Interface substitutions in a nanobody against a Geobacillus OmpR/PhoB-type domain

The nanobody studied here covers a surface formed by helices and the loops beside them on an OmpR/PhoB-type domain-containing protein from Geobacillus. Much of that surface is apolar, with phenylalanines at its middle and a proline and a tryptophan near the chain's end, while lysine, arginine and glutamate side chains supply charge around them. Both the structures and the changes in binding described below are computed from models, and none has been tested by experiment. Residues are numbered sequentially along each chain.

Target sequence: MPSALLIENDRDGLFVRYGGGEWISLDCTSFYLVALLLHSERPLTGDEIHKTLVFSFLESEVTEAAIRKMVERLRNRLLFWESIIETTRIGNRVARRRRPDVTYRIFCRASDVFPWEQ

Starting nanobody sequence: QVQLVESGGGLVQAGDSLTLSCAASGRTSSINIMGWFRQHPGKEREFVASIKVRGGKTYYADSVKGRFTISRDDVKNMVYLQMNSLKPEDTAVYYCAAMTKPLTPDVAEDFSYWGQGTQVTVSS

Computed backbone of the complex, before any changes:
């Protein structure tokens, strides 16, 4: 059975946890990158990830190359990355999506609005 | 649950200006991004412009930058597309679209709600 990915947004920071493991603190950009991949219903290319994060969540200082490096660092830092994210291709371009059988929950303080709360 | 209705299309001459409107109704508080797409005869819909409801940040297709302006009236739940310096290649059916989750702002597949479209024809 799929393990639940848990996401917590509270006043002490932004965190993720998988399968009863430890809570792992993420910076803002990494947190939104993970959240975007959890909520997308289709594979996203690096360009699409960059464009979406800059438009919706980030200031315009972040380059596509910086996003690509961030994905690589997250993959290495989050040992469960391959358990929740699959890599595929759209033509010759690498794309990423949430594995279909992964479930997740988002915890937010009542005063916070999380854009993907559904 | 969200309904979108476009208006303001018509026949104009090259060089003219035209403003399209999109009225949103229903559960509009759930909308995060609104945008405009257009469809040329025999082609797939192509992205024109998007606007983030909160904060008003905008994003434009390269082909319309500097000529088109997307804007929003928060109180009336209206989105506008001001089209200046119109060219014959701008002839298309223009669609208003909305998405509730802040996904990719220029990919039609990520938009959940669509209007019925309004025709814009630009003659030489």
């Amino acid at each position: 059975m799929p393990s639940a990915l848990l996401i917590e947004n509270d006043r002490d920071g932004l965190f993720v946890r998988y399968g009863g493991g430890e809570w792992i603190s993420l910076d803002c950009t990494s947190f939104y990158l993970v959240a975007l991949l959890l909520h997308s219903e289709r594979p996203l290319t690096g360009d699409e990830i960059h464009k979406t994060l800059v438009f919706s969540f980030l200031e315009s200082e972040v380059t596509e190359a910086a996003i690509r490096k961030m994905v690589e660092r997250l993959r290495n830092r989050l040992l469960f990355w391959e358990s929740i994210i699959e890599t595929t291709r759209i033509g010759n371009r690498v794309a990423r999506r949430r594995r279909p059988d992964v479930t997740y929950r988002i915890f937010c303080r009542a005063s916070d609005v999380f854009p993907w709360e559904q | 649950q969200v309904q979108l209705v476009e208006s303001g299309g018509g026949l104009v001459q090259a060089g003219d200006s035209l403003t399209l409107s999109c009225a949103a109704s229903g559960r509009t508080s759930s909308i995060n991004i609104m945008g405009w797409f257009r469809q040329h005869p025999g082609k797939e819909r192509e992205f024109v412009a998007s606007i983030k409801v909160r904060g008003g940040k905008t994003y434009y297709a390269d082909s319309v930058k500097g000529r088109f302006t997307i804007s929003r009236d928060d109180v009336k739940n209206m989105v506008y597309l001001q089209m200046n310096s119109l060219k014959p290649e701008d002839t298309a059916v223009y669609y208003c679209a909305a998405m509730t989750k802040p996904l990719t702002p220029d990919v039609a597949e990520d938009f959940s709600y669509w209007g019925q479209g309004t025709q814009v024809t630009v003659s030489s």

In the starting model, the binder's CDR2 gathers on target F55: K52, K57 and Y59 all contact it, joined by I33 from CDR1. CDR3 spans the rest. Its P102 meets target F57, P115 and W116, its T104 and P105 lie along the helix carrying target E48, K51 and T52, and its D106 and D110 form salt bridges with target K51 and R42. Each mutant below is built on the running best, which at first is this design.

The first mutant combines K52T and P102A. K52 lies against target F55 and S56 and hydrogen-bonds to the backbone of S56, while P102 contacts F57, P115 and W116. Computed binding goes down sharply, and the running best stands. The model offers no reliable placement for either new residue. Both are smaller than what they replace, so lost contact area is a plausible cause.

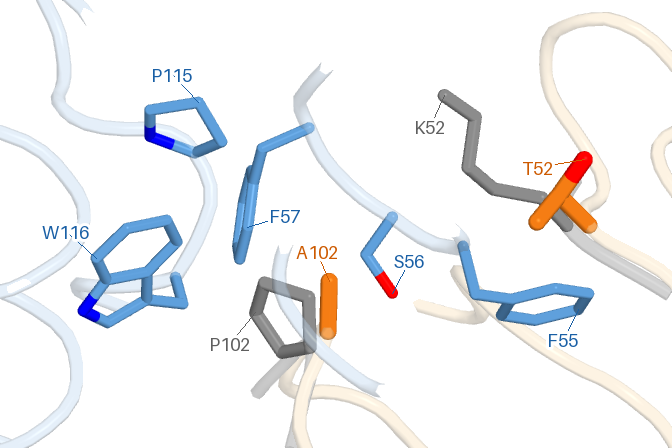
Close-up of K52T and P102A, with old side chains gray, new ones orange, and target residues F55, S56, F57, P115 and W116 blue. In every panel, a dashed line is a polar contact in that particular model; only those that persist from model to model count as bonds in the text.

The second mutant carries T100L, L103F and T104S. T100 only grazes target P115, L103 sits on S40, and T104 hydrogen-bonds to R42 and T52 while contacting E48. Computed binding drops by a large margin, so the running best is kept. No trustworthy pose emerges. Serine retains threonine's hydroxyl, and the contacts do not explain the loss.

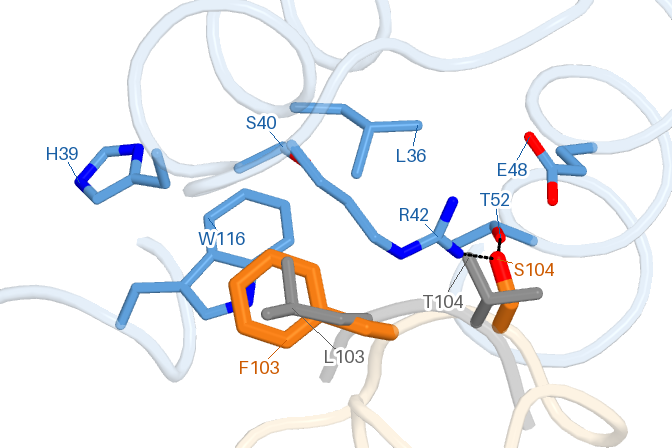
Close-up of L103F and T104S beside target residues L36, H39, S40, R42, E48, T52 and W116.

Next come S50P and P102F. S50 has only marginal contact with target F55, and P102 touches F57, P115 and W116. Computed binding goes up, and this mutant becomes the running best. P50 now rests on F55, and F102 keeps all three earlier contacts and adds S56, although P105 loses its contact with K51. The gain probably reflects more apolar surface against the target's aromatic residues, but the two substitutions are not separated.

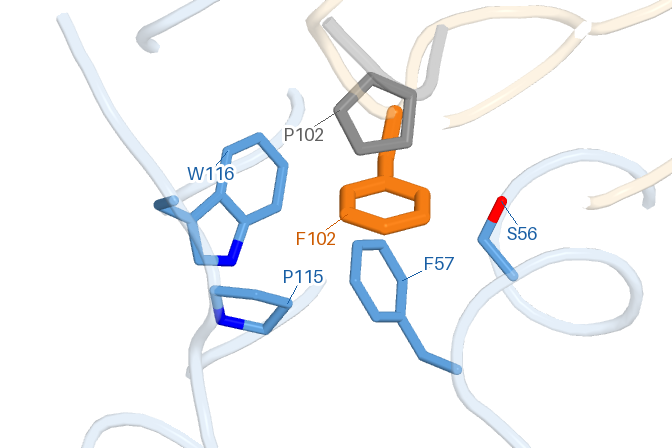
Close-up of P102F beside target residues S56, F57, P115 and W116.

The following mutant joins Y59S, L103F and D110E. Y59 contacts target F55, L103 contacts H39 and S40, and D110 forms a salt bridge with R42. Computed binding goes down, and the substitutions are dropped. S59 still reaches F55, F103 adds L36 and W116, and E110 preserves the salt bridge. Elsewhere, T104 loses its hydrogen bond to R42 and its contact with K51, its backbone gains a hydrogen bond to T52, and P105 leaves T52. Serine's lack of an aromatic ring may weaken the contact with F55.

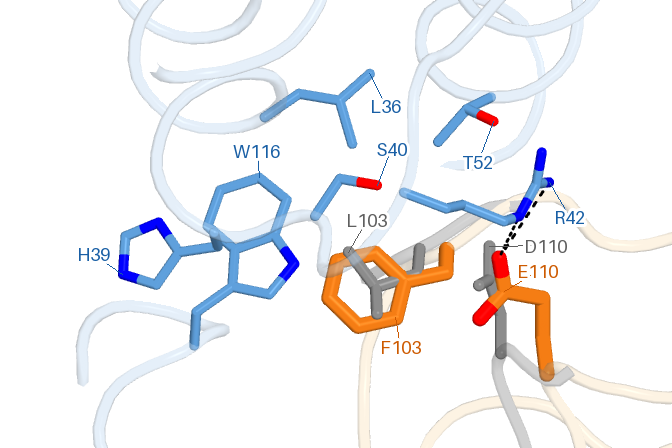
Close-up of L103F and D110E beside target residues L36, H39, S40, R42, T52 and W116.

P50D, K52F and F102S are then tried together. P50 lies on target F55, K52 contacts F55 and S56 and hydrogen-bonds to the S56 backbone, and F102 spans S56, F57, P115 and W116. Computed binding falls steeply, leaving the running best unchanged. The new contacts cannot be read with confidence. Two apolar residues beside target aromatics have become polar or charged, a likely contributor.

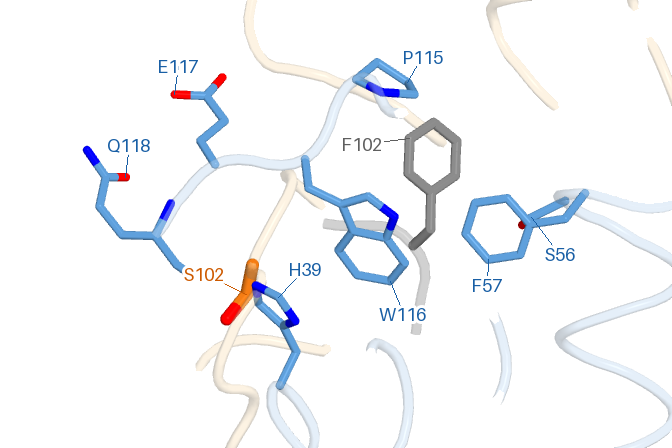
Close-up of F102S laid onto the earlier design's pose, beside target residues including S56, F57, P115 and W116.

The sixth mutant contains S30R, K101R and T104V. S30 has no lasting target contact, K101 brushes H39 and E41, and T104 hydrogen-bonds to R42 and T52 while lying against E48 and K51. Computed binding goes up, and all three substitutions enter the running best. R101 now forms a salt bridge with E41, contacts H39 and hydrogen-bonds to its backbone. V104 gives up the hydrogen bonds but keeps E48 and K51, and R30 merely skims P115. The new charge pairing at R101 is the most visible gain, though the model does not isolate its effect.

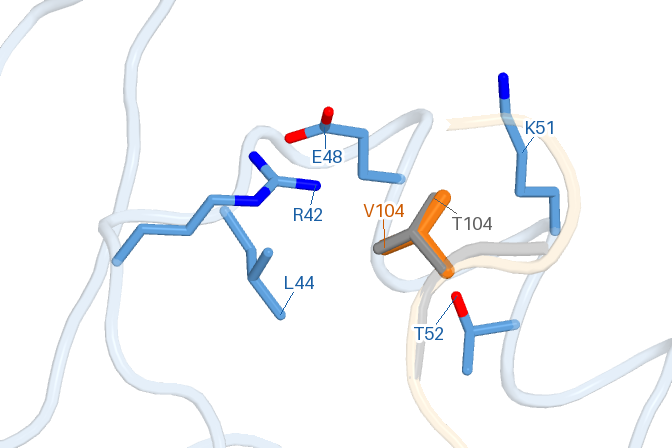
Close-up of T104V beside target residues R42, L44, E48, K51 and T52.

I51R, T58V and Y59E follow, all in CDR2. I51 and T58 touch target F55 only lightly, whereas Y59 rests firmly on it. Computed binding declines greatly, and the running best is retained. The mutant has no dependable modeled interface. Two of the substitutions introduce charge next to an aromatic side chain, which probably suits F55 poorly.

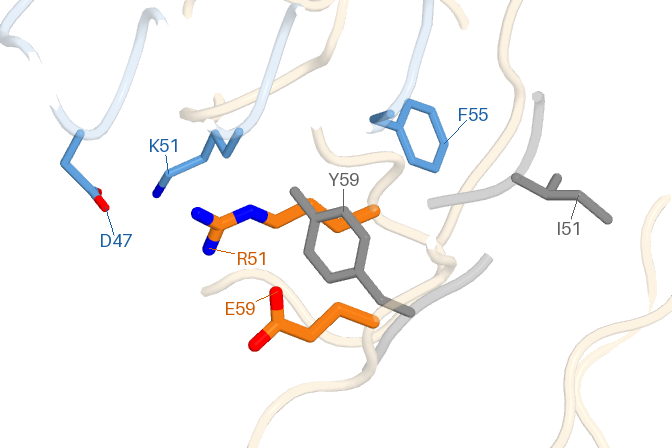
Close-up of I51R and Y59E laid onto the earlier design's pose, beside target residues D47, K51 and F55.

Another mutant pairs Y59H with L103I. Y59 contacts target F55, and L103 contacts H39 and S40. Computed binding again goes down by a wide margin, so neither substitution is carried forward. Their new contacts remain unresolved. Histidine has a smaller, more polar ring than tyrosine, which may cost contact with F55, while isoleucine matches leucine in size and polarity and offers no simple explanation.

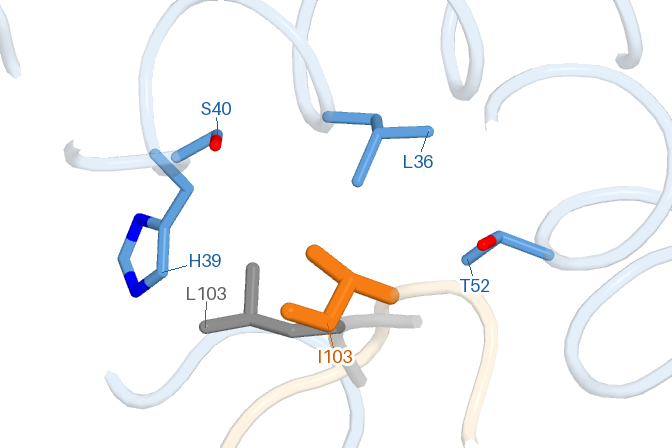
Close-up of L103I laid onto the earlier design's pose, beside target residues L36, H39, S40 and T52.

The ninth mutant has R30L, L103P and D110L. R30 grazes target P115, L103 touches H39 and S40, and D110 forms a salt bridge with R42. Computed binding is much lower, and the running best remains in place. No reliable interface is predicted. Leucine at 110 cannot pair with the positive charge of R42, a probable part of the loss.

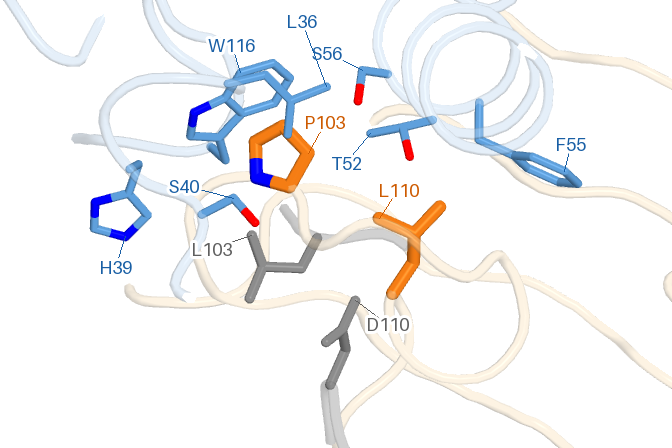
Close-up of L103P and D110L beside target residues including L36, H39, S40 and T52.

R101K, V104I and D106S alter three CDR3 positions. R101 contacts target H39, hydrogen-bonds to its backbone and forms a salt bridge with E41; V104 lies on E48 and K51; D106 forms a salt bridge with K51. Computed binding suffers a large fall, and the mutant is set aside. The model is too uncertain to define replacement contacts. Serine has no charge to offer K51, which may matter here.

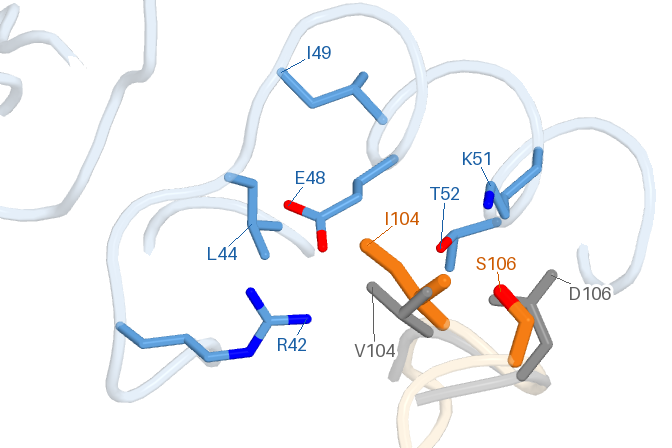
Close-up of V104I and D106S laid onto the earlier design's pose, beside target residues including R42, E48, K51 and T52.

In the next mutant, I51W, K52E and F102Q occur together. I51 makes slight contact with target F55, K52 contacts F55 and S56 and hydrogen-bonds to the S56 backbone, and F102 covers S56 and F57. Computed binding goes far down, so the running best persists. None of the three new side chains is placed with confidence. Glutamine lacks the aromatic surface that F102 presents to F57, a plausible source of some of the loss.

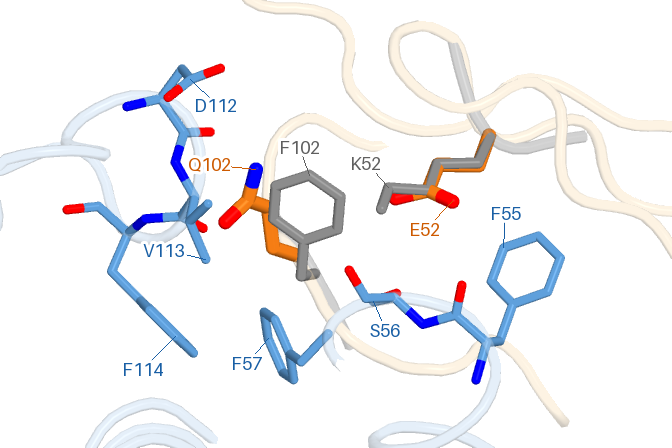
Close-up of K52E and F102Q laid onto the earlier design's pose, beside target residues including F55, S56 and F57.

T100L and L103Y are tested as a pair. T100 lightly touches target P115, and L103 rests on H39 and S40. Computed binding goes down, though not drastically, and the running best is unaltered. L100 finds no stable contact. Y103 keeps H39 and S40 and hydrogen-bonds to the H39 backbone, but R101 loses its own hydrogen bond there, and P105 exchanges T52 for K51. The new polar contact thus seems to replace an old one rather than add to it.

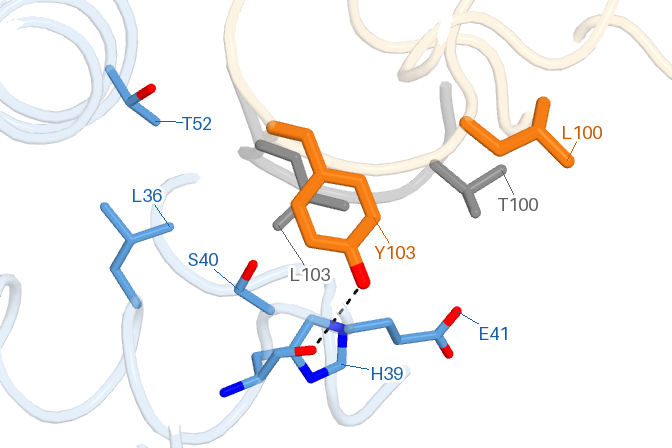
Close-up of T100L and L103Y beside target residues L36, H39, S40, E41 and T52.

K57Y and P105W form the thirteenth mutant. K57 contacts target F55 and hydrogen-bonds to the backbones of V54 and L58, while P105 touches T52 and F55. Computed binding drops heavily, and both original residues stay. The modeled arrangement is not credible enough to assign contacts. Tryptophan is much bulkier than proline, so crowding is possible.

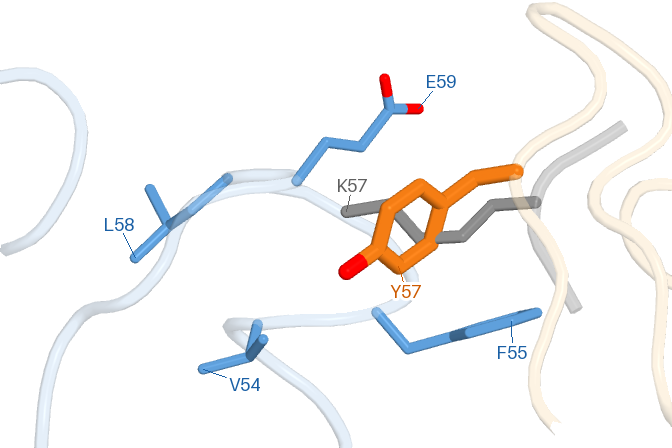
Close-up of K57Y beside target residues V54, F55, L58 and E59.

P50K, K52R and P105L come next. P50 contacts target F55, K52 contacts F55 and S56 and hydrogen-bonds to the S56 backbone, and P105 lies against T52 and F55. Computed binding worsens markedly, with no change to the running best. Again, no firm contacts can be assigned. K52R preserves positive charge, but P50K puts a charge where an apolar residue met F55, and that may be unfavorable.

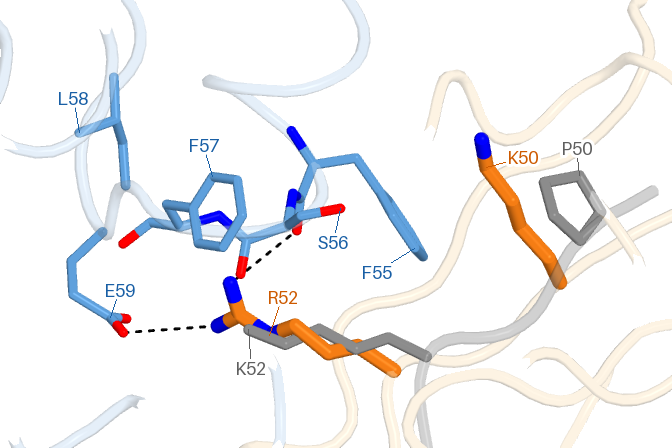
Close-up of P50K and K52R beside target residues F55, S56, F57, L58 and E59.

Y59Q and V104I make up another mutant. Y59 rests on target F55, and V104 on E48 and K51. Computed binding shows a large decrease, and the pair is not adopted. The resulting interface is poorly determined. Glutamine has no aromatic ring to set against F55, a likely disadvantage.

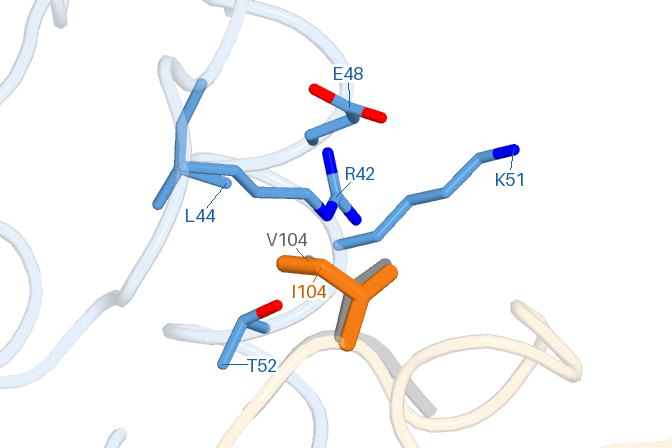
Close-up of V104I beside target residues R42, L44, E48, K51 and T52.

I33L and L103V are both conservative changes. I33 contacts target F55, and L103 contacts H39 and S40. Computed binding goes down to a moderate degree, and the running best is preserved. L33 still meets F55, but V103 leaves H39 and S40 and only skims T52, while R101 picks up further contact with E41 and P115. Valine's shorter side chain probably explains the lost reach.

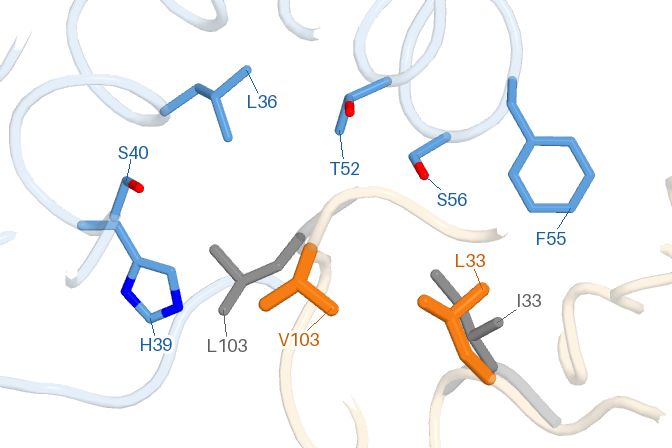
Close-up of I33L and L103V beside target residues L36, H39, S40, T52, F55 and S56.

K52I, K57H and Y59G change three CDR2 residues at once. All three contact target F55; K52 also contacts S56 and hydrogen-bonds to its backbone, and K57 hydrogen-bonds to the backbones of V54 and L58. Computed binding collapses relative to the running best, which is kept. The new contacts are undefined. Glycine has no side chain with which to cover F55, so lost contact there is one likely factor.

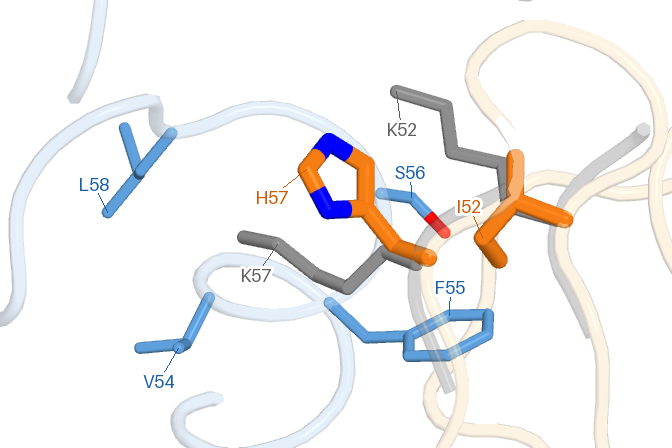
Close-up of K52I and K57H laid onto the earlier design's pose, beside target residues V54, F55, S56 and L58.

K57Y returns, now with D106W. K57 touches target F55 and hydrogen-bonds to the V54 and L58 backbones, and D106 forms a salt bridge with K51. Computed binding goes down substantially, and the running best holds. No secure pose supports either replacement. Tryptophan cannot supply the negative charge that D106 sets against K51, which plausibly adds to the loss.

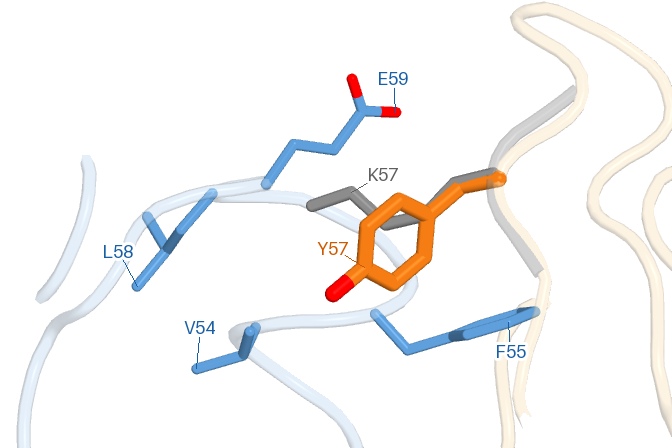
Close-up of K57Y beside target residues V54, F55, L58 and E59.

The best design overall is therefore the sixth mutant, which differs from the start by S30R, S50P, P102F, K101R and T104V. Its computed binding is better than the starting design's, and confidence in its modeled interface is moderate.

Final nanobody sequence: QVQLVESGGGLVQAGDSLTLSCAASGRTSRINIMGWFRQHPGKEREFVAPIKVRGGKTYYADSVKGRFTISRDDVKNMVYLQMNSLKPEDTAVYYCAAMTRFLVPDVAEDFSYWGQGTQVTVSS

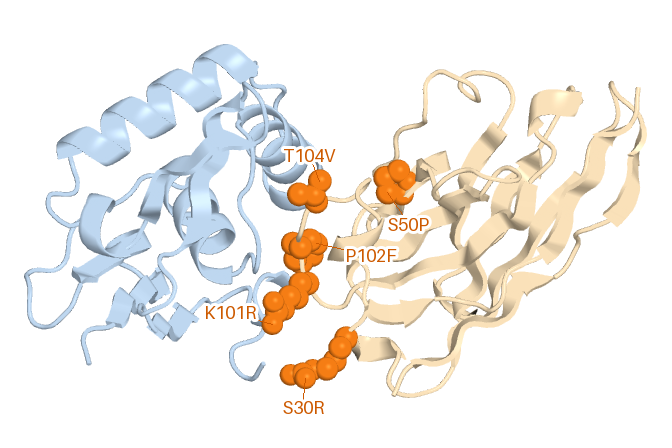
The whole final complex, with the target pale blue, the binder pale orange, and the side chains that differ from the start shown as orange spheres.

What this target appears to want is an apolar and aromatic center framed by matched charges. Because every mutant changes at least two residues, these lessons describe what the predictions favor, not the proven effect of any one substitution. Around target F55, they favor I33, an apolar P50 and an aromatic Y59; every replacement tried at these positions accompanies a predicted loss once P50 is in place. They also favor lysine at 52 and 57, where side chains hydrogen-bond to the target backbone. Even K52R accompanies a large predicted loss, so positive charge alone may not suffice at 52.

In CDR3, the predictions favor a large aromatic residue at 102 against target S56 and F57, and leucine at 103 beside H39 and S40. Larger, smaller and similarly sized replacements at 103 all appear in weaker mutants. Valine at 104 and proline at 105 suit the stretch around E48, K51, T52 and F55 in the best model. For charge, the predictions favor R101 opposite E41, D106 opposite K51 and D110 opposite R42; D110E keeps its salt bridge, yet its mutant is still predicted to bind less well. The changes to avoid are polar or charged residues at 50 and 102, loss of the aromatic ring at 59, and loss of the acidic side chains at 106 and 110.